Interviewer: The target is BolA protein, possibly a single domain of it, and the binder is a 63-residue miniprotein.
Target sequence: MTTATSKGDREARLRAILEAELAPASLEIIDDSHLHAGHAGAASGGSHYTVKIVSSRFEGLKLVMRHRLVYDAVHDMINKAEIHALAINATAPSELS
Starting binder sequence: MSAEERVRELKREVKRLYAFLEERGIPSDGLKELIENGDEETYEVLLEILRRFIRAYRRHNGQ

Predicted starting complex, target first:
Amino acid sequence: MTTATSKGDREARLRAILEAELAPASLEIIDDSHLHAGHAGAASGGSHYTVKIVSSRFEGLKLVMRHRLVYDAVHDMINKAEIHALAINATAPSELS
Amino acid sequence: MSAEERVRELKREVKRLYAFLEERGIPSDGLKELIENGDEETYEVLLEILRRFIRAYRRHNGQ
């Protein structure tokens, strides 16, 4: 088991957790930390991510429940301040056109 | 209280917690759409999410 100690390791762990917990058909993780650097809340050194995720786990779920699934999966990373902010775009496969 | 009154009160609390995070540069842009037109369950879940971020913020910023 590898303990993440760097920015790249945090992103890799975020990807691994989301892949394991939500089995996404598509997963894109964007590190937005450069867009938030210098804001008052950036003092903790955590990262800001946008997660674009397509998963069958979202089928039939209203949007807030999809957000909850993602937040629950990465709960530990949020509690450890490895994720400072998380923007989620959660789509069910049936919604792709 | 009526369901409508409860939803209005929950929305008010959600907006308060969101503003706290926003003032501290912790925007959750994906949540804005949910805040404006949510139902009771939406706001209860949002409160849970926002409280997690507030708790983490306070733990790591000298709370």
Structures and outcomes alike are computed here, judged by a model's own score of the interface, and nothing has been measured. The first candidate makes four replacements in the binder at once: Gly25Ile, Glu41Val, Ile49Thr and Ala56Glu. Are they likely to make it stickier toward the target?

Designer: In the starting design, loop residue Gly25 only grazes the target's Gly41, His48 and His84. The other three sit on helix 3: Glu41 forms a salt bridge with the target's Lys62 and leans on Met65, Ile49 rests against Tyr71, and Ala56 sits on Asn79. The prediction is no, likely far less sticky. The model can't place this candidate with confidence, so there are no new contacts to read. Losing the negative charge opposite Lys62 and the greasy contact with Tyr71 may both hurt, but the four changes can't be separated. The starting design remains the working design.

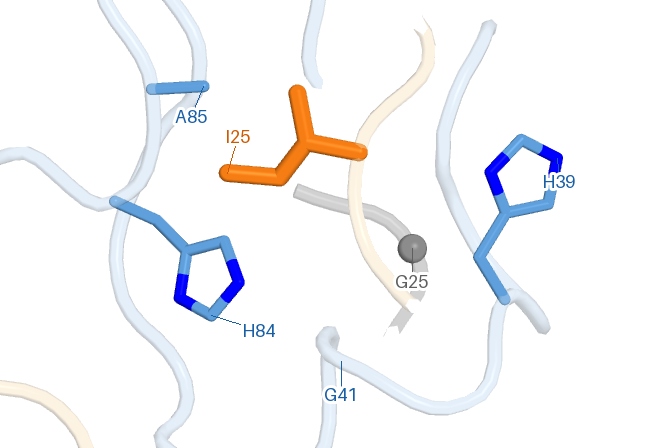
Gly25Ile laid onto the earlier design's pose, with the old side chain in gray, the new one in orange and the target's His39, Gly41, His84 and Ala85 in blue. The close-ups each come from a single predicted structure, whose polar contacts are dashed; the text goes by what most predictions agree on, which may be fewer bonds.

Interviewer: Take position 25 alone, then, with Gly25His. Does it weaken or strengthen the grip on the target?

Designer: The old glycine has only those faint touches on the target's Gly41, His48 and His84. Neither: the predicted grip is essentially unchanged. His25 gains a hydrogen bond and packing with the target's His39, and its backbone bonds to His48. The contacts don't explain why these additions bring no benefit. The replacement is not kept.

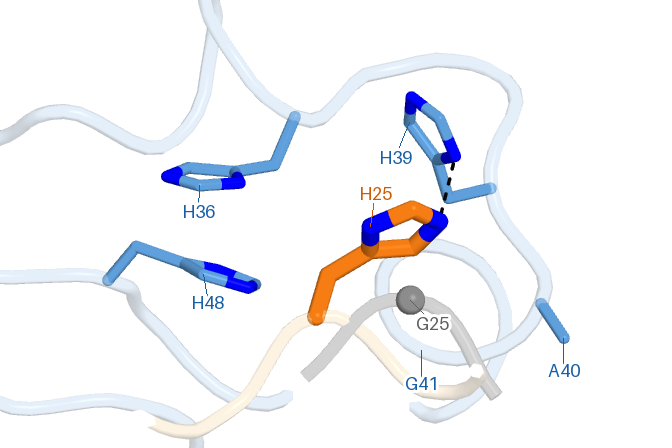
Gly25His with the target's His36, His39, Ala40, Gly41 and His48.

Interviewer: Next is Gly30Ser, on helix 2. Tighter, looser, or the same binding?

Designer: Gly30 has no side chain to offer and merely brushes the target's His67. The verdict is tighter, as a prediction. Ser30 hydrogen-bonds to His67 and also to the backbone of the target's Ile88, while elsewhere the binder's Arg52 loses its packing on His75. A small polar side chain probably helps by satisfying polar groups that glycine's missing side chain couldn't reach. Ser30 is carried forward into the working design.

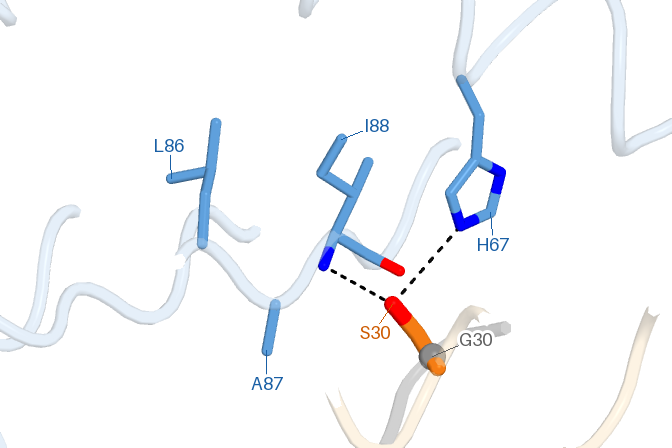
Gly30Ser with the target's His67, Leu86, Ala87 and Ile88.

Interviewer: With Ser30 in place, the next candidate carries Ala56Gln. Stronger binder, weaker binder, or no change?

Designer: Ala56, on helix 3, sits snugly against the target's Ile78 and Asn79. This one goes in the bin for weaker binders, by prediction. Gln56 makes only light contact with His75, Ile78 and Asn79, and the binder's Glu41 stops packing on Met65. A likely reason is that a longer, polar side chain suits the surface beside Ile78 less well than a compact nonpolar one. Ala56 stays.

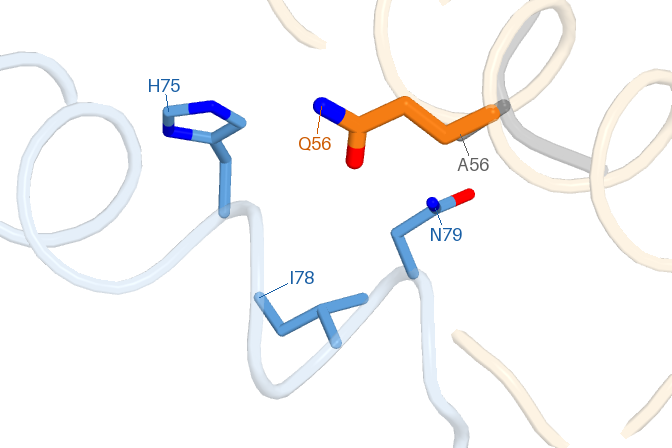
Ala56Gln, with the old binder laid onto the new pose, beside the target's His75, Ile78 and Asn79.

Interviewer: What about Glu33Pro, on helix 2? Is the binder likely to become stickier?

Designer: Glu33 has no steady contact with the target in this design. The prediction is no, likely unchanged. Pro33 has no steady contact either, which fits the flat result. The working design keeps Glu33.

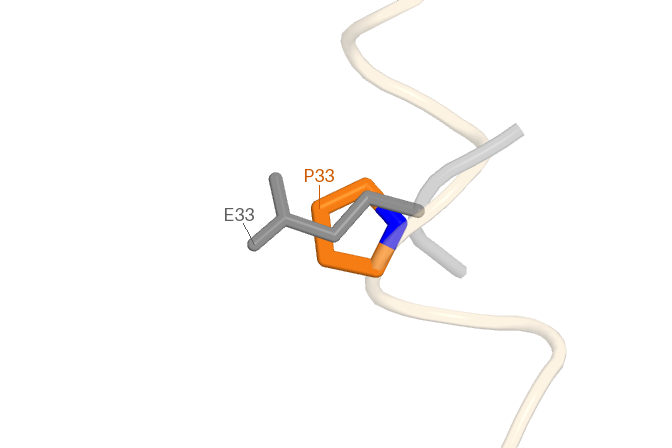
Glu33Pro, with no target residue close enough to be drawn.

Interviewer: Now the loop before helix 2, with Ile26Ser. Does that weaken or strengthen the grip?

Designer: Ile26 lies against the target's His84. Neither, according to the prediction: the grip stays about the same. Ser26 still packs on His84 and adds a hydrogen bond to that residue's backbone. The new polar contact may make up for the greasy surface given away. The working design keeps Ile26 for now.

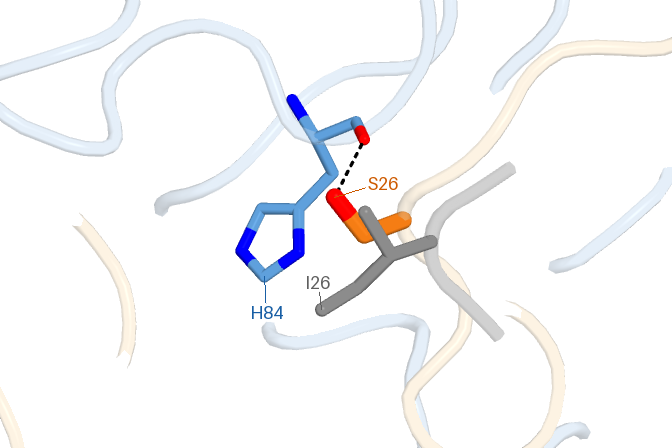
Ile26Ser with the target's His84.

Interviewer: Glu48Asp shortens an acidic side chain on helix 3. Tighter, looser, or the same?

Designer: Glu48 forms a salt bridge with the target's Arg68, though it also sits near Asp72, which carries the same negative charge. The predicted verdict is the same binding. Asp48 keeps the charge but only skims Arg68, as its shorter side chain would suggest. Meanwhile the binder's Ser30 gives up its hydrogen bond to His67 and settles against Ala87. Why losing the salt bridge costs nothing isn't clear from the contacts. Glu48 stays.

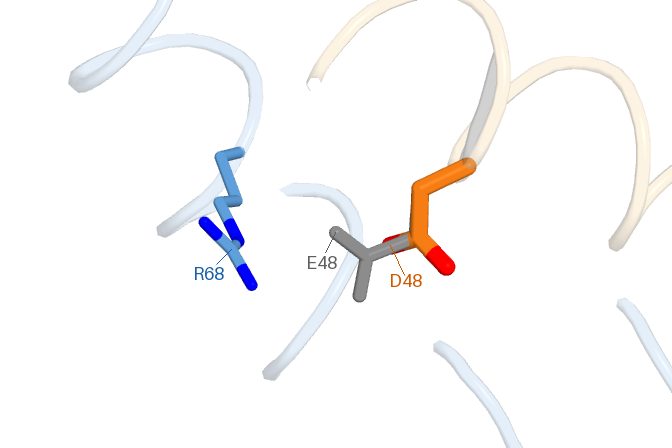
Glu48Asp with the target's Arg68.

Interviewer: The next candidate has four replacements: Arg24Leu, Ser28Trp, Asp39Lys and His60Ser. Which bin: stronger, weaker, or no change?

Designer: Arg24 merely brushes the target's His84. Ser28 hydrogen-bonds to the backbone of Leu86, Asp39 forms a salt bridge with Lys62, and His60 bonds to the backbone of Asn79 while packing on Lys80 and Ala81. The prediction is a weaker binder, by a large margin. Leu24 grazes Ala40, Trp28 has slight contact with Leu86, Lys39 finds no steady partner, and Ser60 just reaches Ala81. The binder's Leu31 also leaves Tyr71. Swapping Asp39 for a lysine puts like charges near each other at Lys62, a plausible part of the loss, but no single change can be blamed. None is kept.

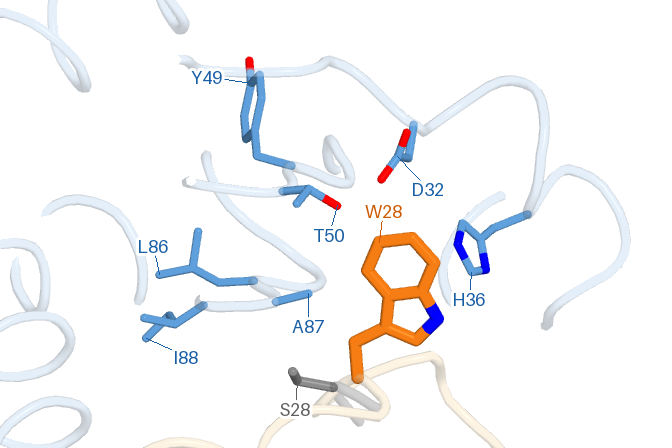
Ser28Trp with the target's Asp32, His36, Tyr49, Thr50, Leu86, Ala87 and Ile88.

Interviewer: Back to a single change on helix 3, Ile49Met. Likely stickier?

Designer: Ile49 packs against the target's Tyr71. No, the prediction is that it becomes less sticky. Met49 actually touches more of the target, reaching His67, Arg68 and Tyr71, but the binder's Leu31 loses its own contact with Tyr71. The longer side chain may disturb its neighbors more than its extra reach repays. Ile49 remains in the working design.

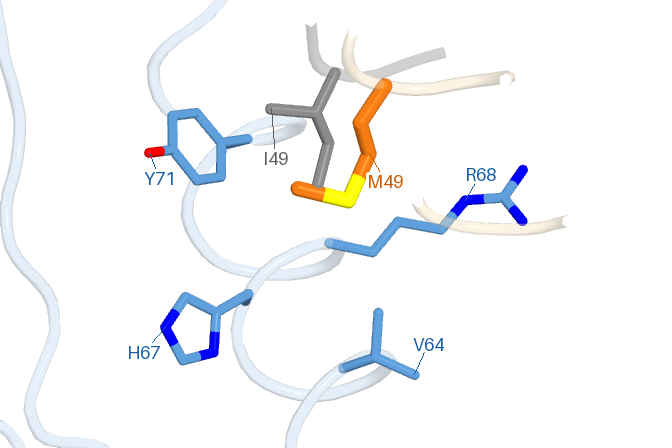
Ile49Met with the target's Val64, His67, Arg68 and Tyr71.

Interviewer: Another set of four: Ser30Leu, Leu34Tyr, Phe53Tyr and Ala56Val. Do they weaken or strengthen the grip?

Designer: Ser30 hydrogen-bonds to the target's His67 and to the backbone of Ile88. Leu34 fits against Leu63, Val64 and His67, Phe53 against Tyr71 and Ile78, and Ala56 against Ile78 and Asn79. Together the replacements weaken the predicted grip severely. Leu30 packs on His67 and Ile88 without either hydrogen bond. Tyr34 bonds to His67 but leaves Val64, Tyr53 keeps its old neighbors, and Val56 keeps only Ile78. Elsewhere, Ser28 loses its bond to the backbone of Leu86 and Leu31 its packing on Tyr71. Lost polar contacts at position 30 may contribute, but the set doesn't show how much. The working design is unchanged.

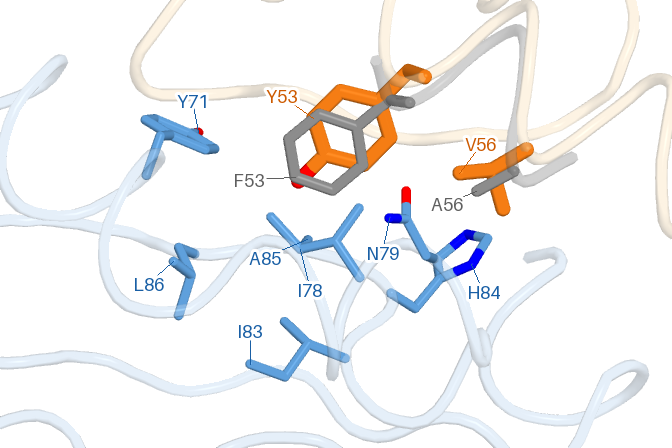
Phe53Tyr and Ala56Val with the target's Tyr71, Ile78, Asn79, Ile83, His84, Ala85 and Leu86.

Interviewer: Arg52Glu reverses a charge on helix 3. Tighter, looser, or the same?

Designer: Arg52 pairs with the target's Asp72 in a salt bridge. The same, the model predicts. Glu52 forms a salt bridge with Arg68 instead, while the binder's Glu41 loses its packing on Met65. With both charges available on the target, one pairing probably stands in for the other. Arg52 stays.

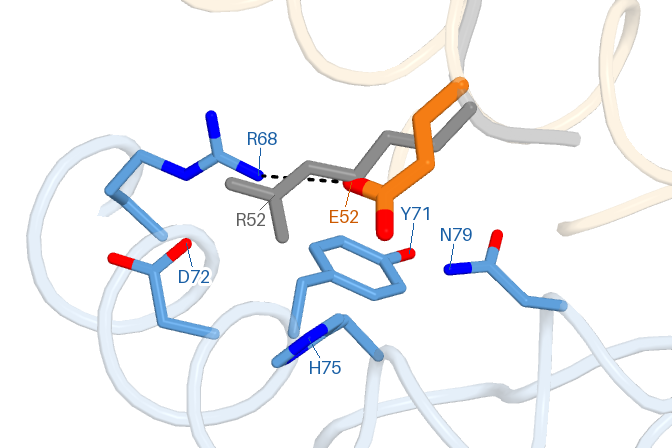
Arg52Glu with the target's Arg68, Tyr71, Asp72, His75 and Asn79.

Interviewer: Position 30 again, this time Ser30Trp. Stronger binder, weaker binder, or no change?

Designer: Ser30 holds its hydrogen bonds to the target's His67 and the backbone of Ile88. The predicted result is a weaker binder. Trp30 covers His67, Tyr71 and Ala87, but both bonds go. Nearby, Ile26 comes away from His84, Ser28 loses its bond to the backbone of Leu86, and Leu31 leaves Tyr71. The likely trouble is bulk: the large ring gains surface while its neighbors lose theirs. Ser30 is retained.

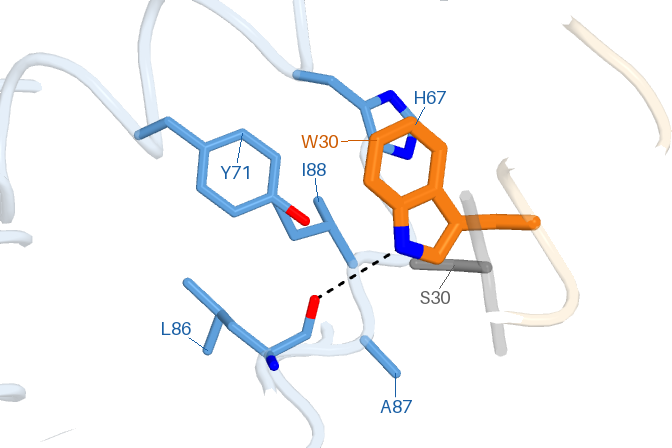
Ser30Trp with the target's His67, Tyr71, Leu86, Ala87 and Ile88.

Interviewer: Leu34Val trims a nonpolar side chain on helix 2. Is the binder likely to be stickier for it?

Designer: Leu34 reaches the target's Leu63, Val64 and His67. No, it's likely less sticky, on this prediction. Val34 still meets Leu63 and Val64 but falls short of His67, and the binder's Leu31 loses Tyr71. The smaller side chain probably fills this nonpolar patch less well. Leu34 stays.

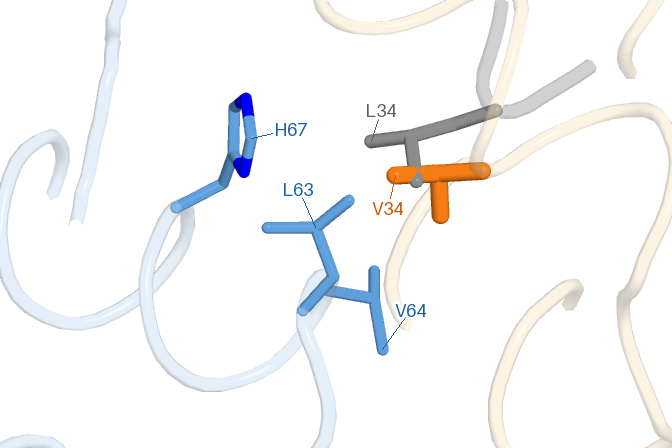
Leu34Val with the target's Leu63, Val64 and His67.

Interviewer: Toward the end of helix 3 there is Arg59Tyr. Does it weaken or strengthen the grip?

Designer: Arg59 hydrogen-bonds to the backbone of the target's Asn79. Neither; the predicted grip is essentially unchanged. Tyr59 makes no steady contact, so the old bond was probably contributing little. The working design keeps Arg59.

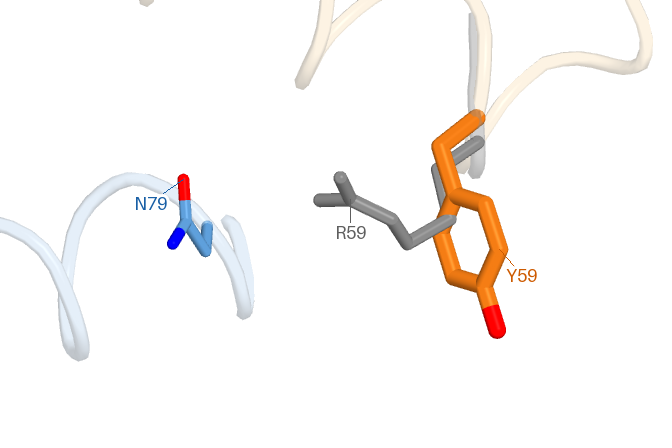
Arg59Tyr with the target's Asn79.

Interviewer: Here is a candidate that brings Ile26Ser back, alongside Pro27Ala, Arg51Tyr and Arg58Lys. Tighter, looser, or the same?

Designer: Ile26 packs on the target's His84 and Pro27 barely meets Ala85, while Arg51 and Arg58, both on helix 3, touch nothing steadily. Tighter, the model predicts. Ser26 hydrogen-bonds to His84 and still packs on it. Ala27 is as lightly placed as the proline was, and Tyr51 and Lys58 remain without steady contacts. The binder's Ser30 shifts too, trading its bond to His67 for packing on Ala87. Ile26Ser was neutral alone, so the gain belongs to the group, and the contacts don't say which member matters. All four are carried forward, joining Ser30.

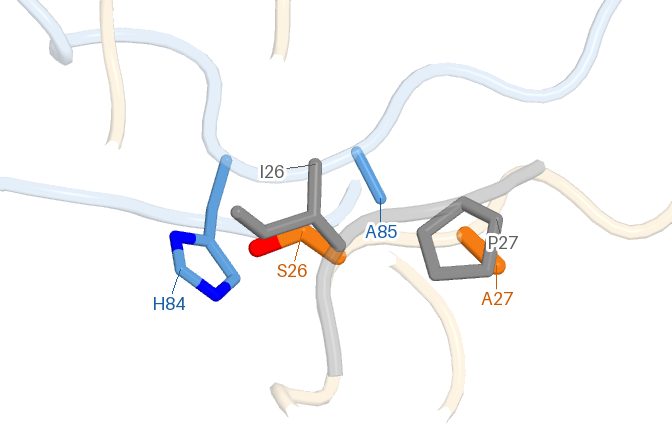
Ile26Ser and Pro27Ala with the target's His84 and Ala85.

Interviewer: On that updated working design, Ser28Ala removes a hydroxyl from the loop. Which bin does it belong in?

Designer: Ser28 hydrogen-bonds to the backbone of the target's Leu86. It goes with the stronger binders, as a prediction. Ala28 gives up that bond and packs on Ala87 instead. A small nonpolar side chain probably suits this neighbor better than a polar one. Ala28 joins the working design.

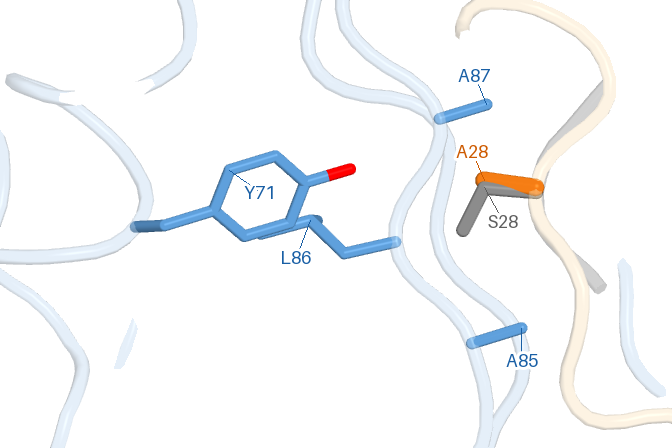
Ser28Ala with the target's Tyr71, Ala85, Leu86 and Ala87.

Interviewer: Now four conservative-looking replacements: Glu33Asp, Leu34Val, Glu41Met and Ile49Val. Is the binder likely to get stickier?

Designer: Glu33 now packs on the target's Leu63, and Leu34 on Leu63, Val64 and His67. Glu41 holds its salt bridge with Lys62 and packs on Met65, and Ile49 rests on Tyr71. No, likely far less sticky, the model predicts. Asp33 loses its contact, Val34 misses His67, Met41 keeps Met65 without the salt bridge, and Val49 still meets Tyr71. Gly25 gains a backbone bond to His39, but Ala28 leaves Ala87 and Val45 leaves Met65. Shorter side chains and a missing charge pair could add up to this, though their shares are unknown. The working design stands.

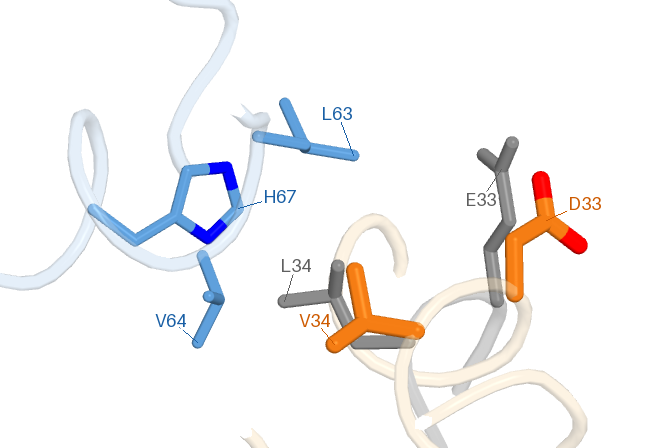
Leu34Val and Glu33Asp with the target's Leu63, Val64 and His67.

Interviewer: And Arg24His, Ser26Ala, Ser30Asp and Leu34Ile together: do they weaken or strengthen the grip?

Designer: Arg24's backbone bonds to the target's His84. Ser26 bonds to the backbone of His84 and packs on it, Ser30 packs on Ala87 and Ile88 and bonds to the backbone of Ile88, and Leu34 covers Leu63, Val64 and His67. The prediction is a much weaker grip. His24 only skims His39, Ala40 and His84, and Ala26 keeps the packing alone. Asp30 bonds to His67 and the backbone of Ile88 and still packs on Ala87, while Ile34 keeps all three neighbors. The hydrogen bonds lost at His84 may matter, but nothing isolates them. All four are rejected.

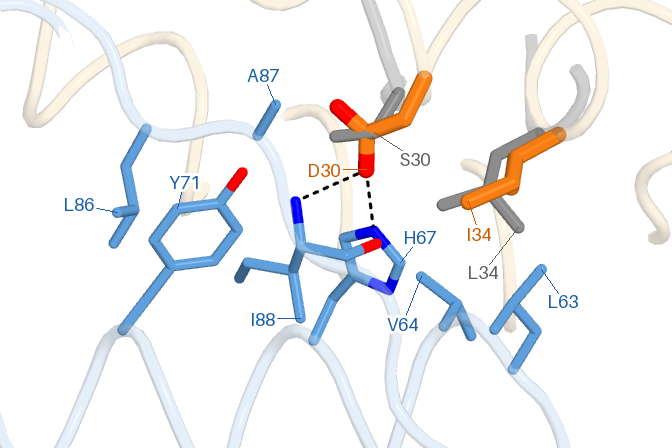
Ser30Asp and Leu34Ile with the target's Leu63, Val64, His67, Tyr71, Leu86, Ala87 and Ile88.

Interviewer: Which design finishes as the overall best?

Designer: The one with Ser26, Ala27, Ala28, Ser30, Tyr51 and Lys58, predicted to bind far better than the start.
Final binder sequence: MSAEERVRELKREVKRLYAFLEERGSAADSLKELIENGDEETYEVLLEILYRFIRAYKRHNGQ

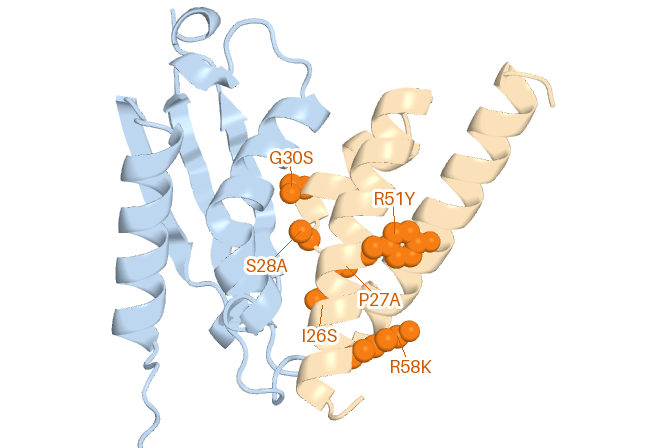
The whole final complex, with the target in pale blue, the binder in pale orange and the side chains that differ from the start as orange spheres.

Interviewer: So what does this target want from a binder?

Designer: The predictions favor small side chains where the binder meets the target's His84 to Ile88 stretch. Serine beats both glycine and tryptophan at 30, and alanine beats serine at 28. Ser26 serves well against His84, though its benefit appears only in company.

The nonpolar patch around the target's Leu63, Val64, Tyr71 and Ile78 favors leucine at 34, isoleucine at 49 and alanine at 56. Valine at 34, methionine at 49 and glutamine at 56 each lower the prediction alone. Phe53 also packs here, but its tyrosine version was only tried in a group.

For charge, acids at 39 and 41 face the target's Lys62. Keeping them looks sensible, though they were changed only in candidates with several replacements. Position 52 accepts either charge, since Arg68 and Asp72 are both nearby, and aspartate is tolerated at 48.

The things to avoid are bulk at 30, trimming or stretching the nonpolar contacts, and assuming that more contact means better binding: His25 and Met49 both gain contacts without a predicted benefit.